# Editing a nanobody against carbon monoxide dehydrogenase

The target, from an alphaproteobacterial carbon monoxide dehydrogenase: MNLECEFSVPLSKDVSFEILTDVLLIAPCIPGVTNIEQTDTRSYKGEATIKLGPVKLVFNGVGKVVDINLETYTVIVTASGTDKKGKGGAEAKVAFTLKDLMDEEKTKVTVNTELTLNGSIAQYGRASGLIEGVAQELTKEFSQNLETVLASEDGSAFNAGEISGIKLLVKAGIRKLNFGKKKNSQ

The starting nanobody, numbered sequentially like the target: QVQLVESGGGLAQAGGSLRLSCAASGRTLSRYTVAWFRQPPGKEREFVAAGNESLGTTYYADSVKGRFTISRDNAKNTVYLQMNSLKPEDTAVYYCAAFSRVSLYRGEILAYWGQGTQVTVSS

The site spanned the target's E18–L25 stretch, a partly acidic segment around V149–F158, and a largely hydrophobic run from I163 to R175. All three binder CDRs touched it, along with some framework residues. Nothing was assayed, so every structure and binding effect here is a model's prediction.

## Step 1: Y105K

Binder Y105, in CDR3, lay against target E18, I19, D22 and I174 and hydrogen-bonded to D22. Seemingly, the lysine variant's predicted affinity was far lower than the starting design's. No reliable pose emerged. Lysine might complement the acids, but probably could not replace the ring against the isoleucines.

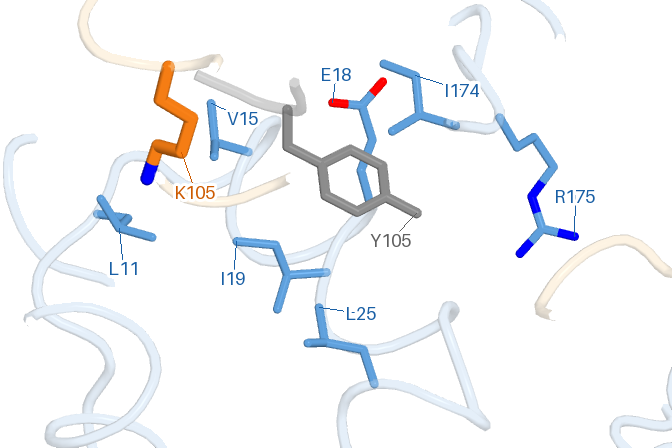
Y105K overlaid on the earlier pose near target E18, I19 and I174, with the old side chain gray, the new one orange and target residues blue. Only one of the repeated predictions is pictured each time, with dashes for its possible hydrogen bonds; the text follows the consensus of the predictions, so the two can differ.

## Step 2: S30T

Binder S30, in CDR1, hydrogen-bonded to the backbone of target L24. With threonine, predicted affinity stayed about level, and the edit was not kept. T30 only grazed target L24 and L25, suggesting that the serine's bond mattered little.

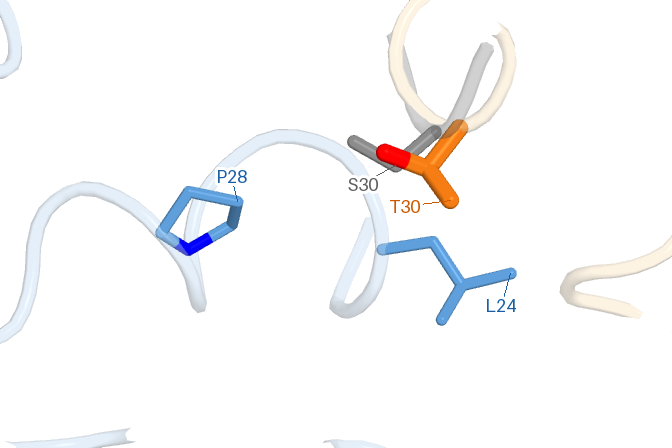
S30T beside target L24 and P28.

## Step 3: Y105L

Leucine replaced the binder tyrosine that touched target E18, I19, D22 and I174. This binder was predicted to fall far short of the best design so far. Its placement was uncertain. Hydrophobicity alone apparently could not substitute for a flat ring and a hydroxyl reaching D22.

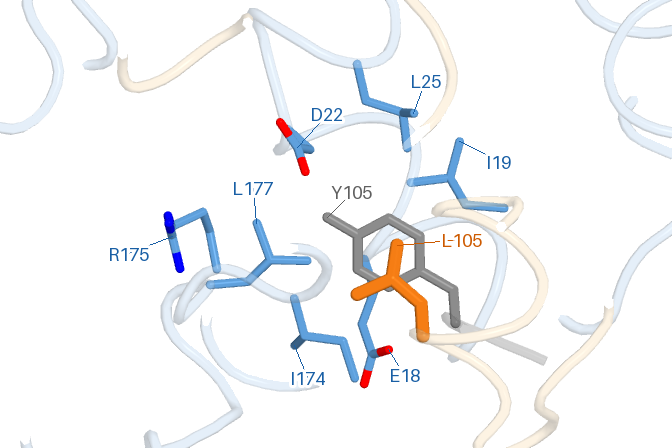
Y105L among target E18, I19, D22 and I174.

## Step 4: E53Y

Binder E53, in CDR2, rested on target L24. The predicted effect of tyrosine was stronger binding, and this became the best design so far.

Y53 still met L24. Binder L55 gained contact with target Q38 and D40, while binder S54 bonded to Q38 through its side chain instead of its backbone and let go of target D22. Binder F47 lost a backbone-to-backbone bond with target S164. A neutral ring plausibly suits a leucine surface better than a carboxylate does, especially with target acids nearby.

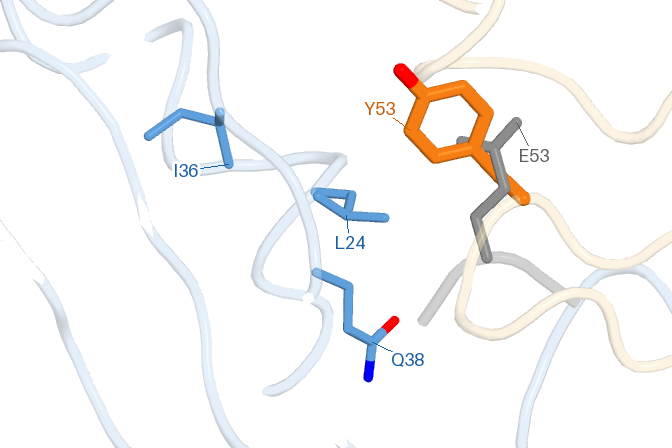
E53Y near target L24, I36 and Q38.

## Step 5: V102W

Binder V102, in CDR3, nestled against target L25 and L150. Computed affinity with tryptophan turned out far lower than for the E53Y design. The model could not settle on a pose, perhaps because the indole was too large for the space between those leucines.

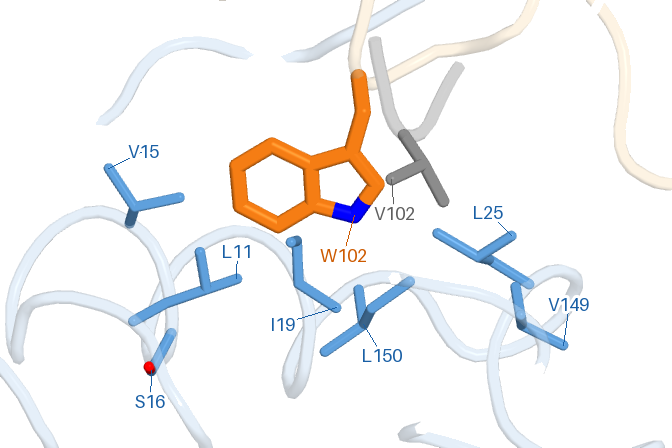
V102W overlaid on the earlier pose near target L25, V149 and L150.

## Step 6: L110W

Binder L110, in CDR3, touched target D154 and A157. One would expect the tryptophan variant to bind much more weakly than the best design so far. W110 reached target A157, F158 and N159, but the whole binder shifted, losing its R27 salt bridge to target D154 and its Y53 contact with target L24. Accommodating the ring probably disturbed the wider fit.

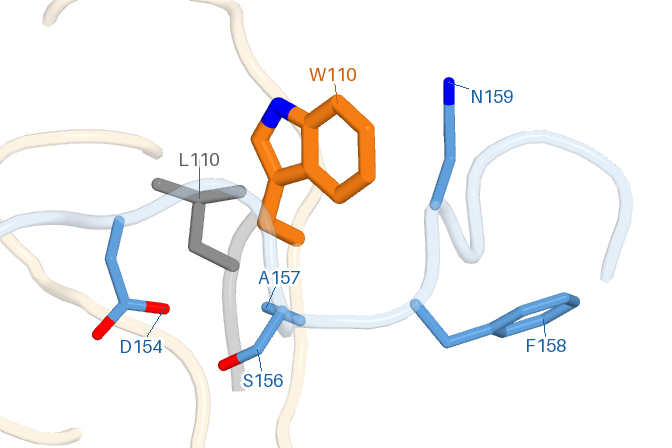
L110W beside target D154, A157, F158 and N159.

## Step 7: F99V

Binder F99, in CDR3, leaned on target F158 and L169. The valine variant's predicted affinity was lower than that of the best design so far. V99 held no lasting target contact. Binder F37 and F47 picked up F158 and L169 respectively, but apparently did not make up for the missing ring.

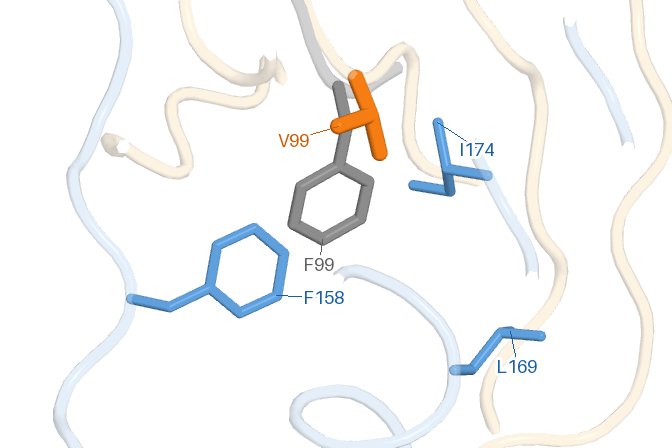
F99V near target F158, L169 and I174.

## Step 8: N52R

Binder N52, in CDR2, sat against target A172. With arginine, modelled affinity rose, making N52R+E53Y the best design so far.

R52 kept that contact and hydrogen-bonded to the backbone of target K171, probably helped by its length and hydrogen-bond donors. CDR1 also adjusted: binder R27 switched its salt bridge from target D154 to E153, binder Y32 bonded to E153, and binder R31 bonded to the backbone of target V149. These changes may have contributed too.

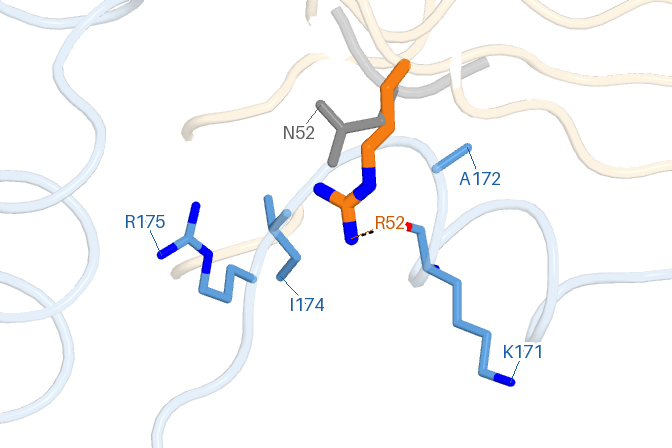
N52R beside target K171, A172 and R175.

## Step 9: Y105G

Binder Y105 now touched target L25 as well as E18, I19, D22 and I174. With glycine there, the binder was predicted to trail the best design so far by a wide margin. No dependable complex appeared. Removing the side chain presumably emptied the site and loosened the loop.

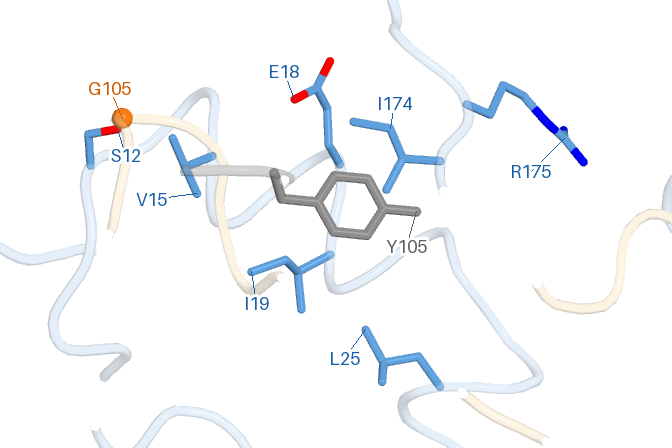
Y105G overlaid on the earlier pose near target E18, I19, L25 and I174.

## Step 10: Y112V

Binder Y112, in CDR3, covered target E153, D154 and G155, hydrogen-bonding to both acids. The computed effect of valine was weaker binding, so the edit was dropped. V112 touched only D154, and binder R27 and Y32 both lost their bonds to E153, with R27 returning to D154. The tyrosine seems to have supported this polar network.

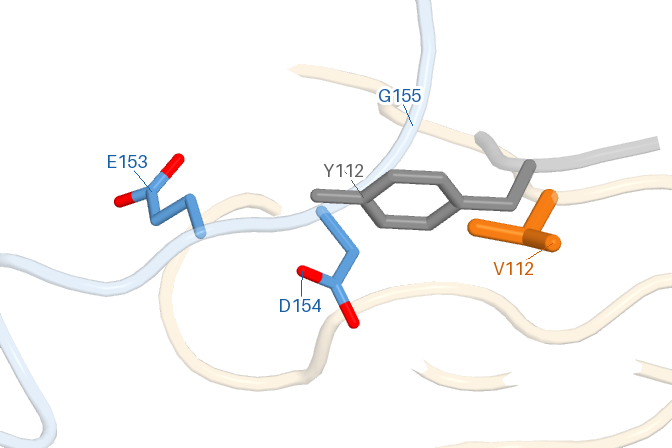
Y112V beside target E153, D154 and G155.

## Step 11: Y105M

Methionine replaced binder Y105, with its bond to target D22 and its contacts from E18 to L25 and at I174. Predicted affinity came out far below that of the best design so far. The binding arrangement was unresolved. A flexible chain probably supplied neither the ring's shape nor its hydroxyl.

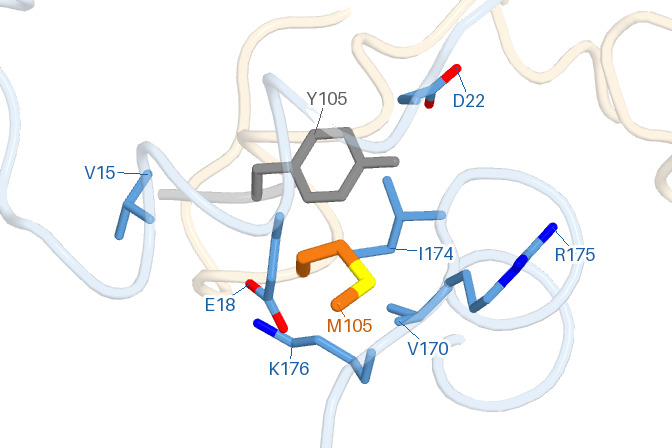
Y105M overlaid on the earlier pose near target E18, D22 and I174.

## Step 12: Y32W

Binder Y32, in CDR1, lay against target E153 and hydrogen-bonded to it. One would expect the tryptophan variant to bind far less tightly than the best design so far. It had no trustworthy pose. The bulkier indole may have been unable to place a donor where the hydroxyl had been.

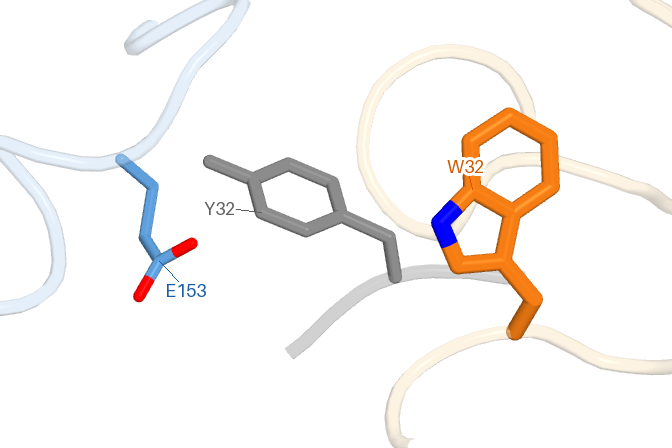
Y32W beside target E153.

## Step 13: R52D

Binder R52 touched target A172 and bonded to the backbone of target K171. The aspartate variant's computed affinity was much lower than that of the best design so far. D52 merely brushed A172, and binder T33 lost its bond to the backbone of target G173. A short carboxylate cannot donate to a backbone carbonyl, which may explain part of the loss.

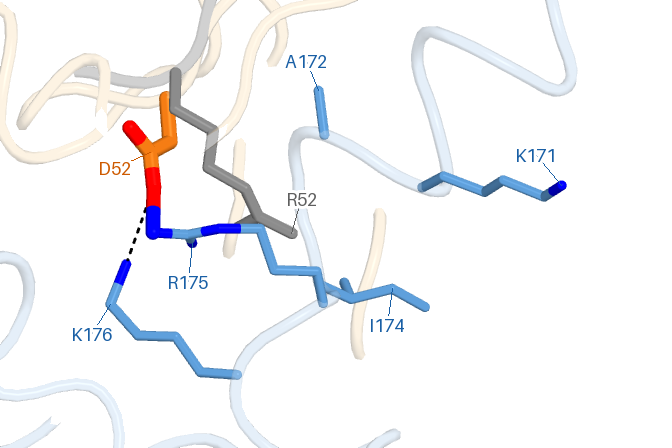
R52D near target K171, A172 and R175.

## Step 14: Y32L

Leucine replaced binder Y32, the hydrogen-bond partner of target E153. Predicted affinity dropped sharply from that of the best design so far. The model placed this binder with little certainty. As with tryptophan, the missing hydroxyl is a plausible cause.

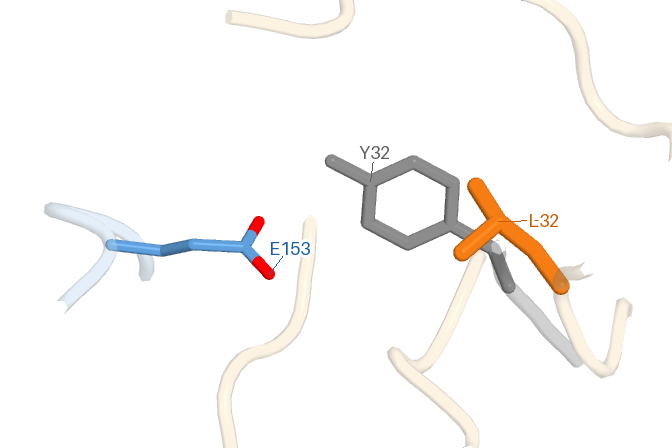
Y32L overlaid on the earlier pose beside target E153.

## Step 15: R106Y

Binder R106, in CDR3, touched target L11. With tyrosine in place, the binder was predicted to do far worse than the best design so far. No convincing pose was found, and the modest original contact does not explain so large a loss.

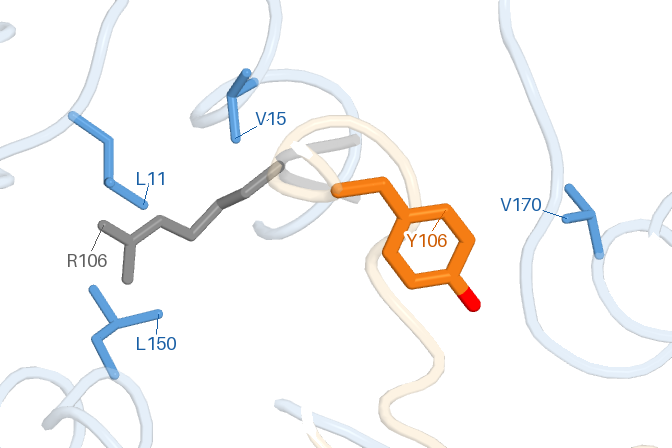
R106Y overlaid on the earlier pose near target L11, V15 and L150.

## Step 16: A111Q

The backbone of binder A111, in CDR3, hydrogen-bonded to that of target S156. The predicted effect of glutamine was much weaker binding than in the best design so far. The complex could not be modelled reliably. Glutamine has the same backbone groups, so its longer side chain may have crowded the pairing or reshaped the loop.

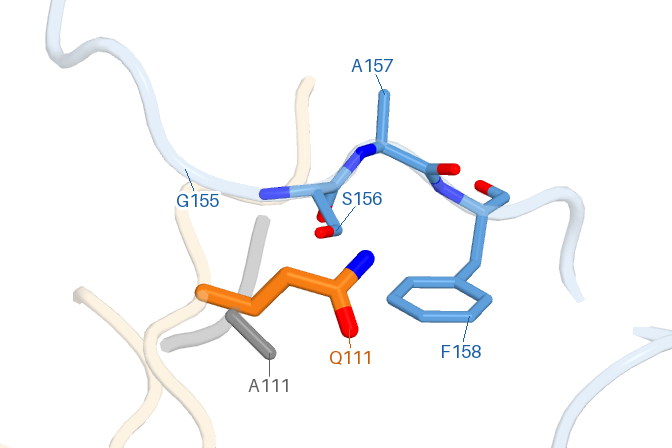
A111Q overlaid on the earlier pose near target S156, A157 and F158.

## What this target wants

The overall best was N52R+E53Y, predicted to bind far better than the start, with moderate confidence in its interface.

Its sequence: QVQLVESGGGLAQAGGSLRLSCAASGRTLSRYTVAWFRQPPGKEREFVAAGRYSLGTTYYADSVKGRFTISRDNAKNTVYLQMNSLKPEDTAVYYCAAFSRVSLYRGEILAYWGQGTQVTVSS

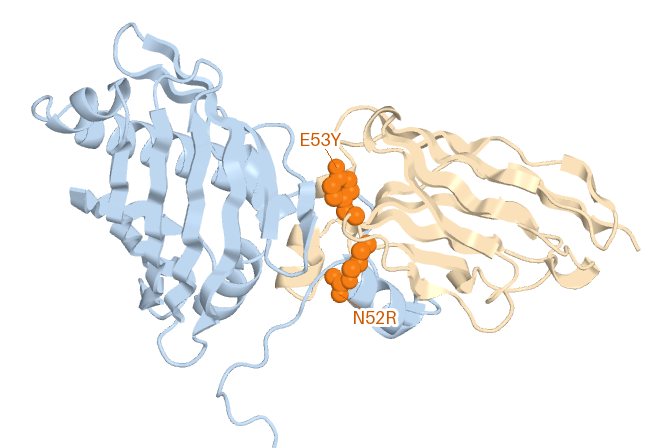
The final complex, with the target pale blue, the binder pale orange and the changed side chains as orange spheres.

In CDR3, the predictions favored tyrosine at binder 105, packing on target I19, L25 and I174 while bonding to D22. They also favored phenylalanine at 99 against target L169, compact valine at 102 against L25 and L150, and arginine at 106. Binder L110 and a small A111 suited the stretch that pairs with the target backbone at S156 and F158.

Around target E153 and D154, they favored the hydroxyl-bearing rings of binder Y32 and Y112. In CDR2, they preferred a long donor at 52, reaching the target K171 backbone, and a neutral aromatic at 53 over target L24. Binder position 30 accepted serine or threonine.

The predictions argued against acids at binder 52 and 53, extra bulk at 102, 110 and 111, and trading the rings at 32, 99, 105 or 112 for non-aromatic side chains. At 32, even tryptophan was disfavored.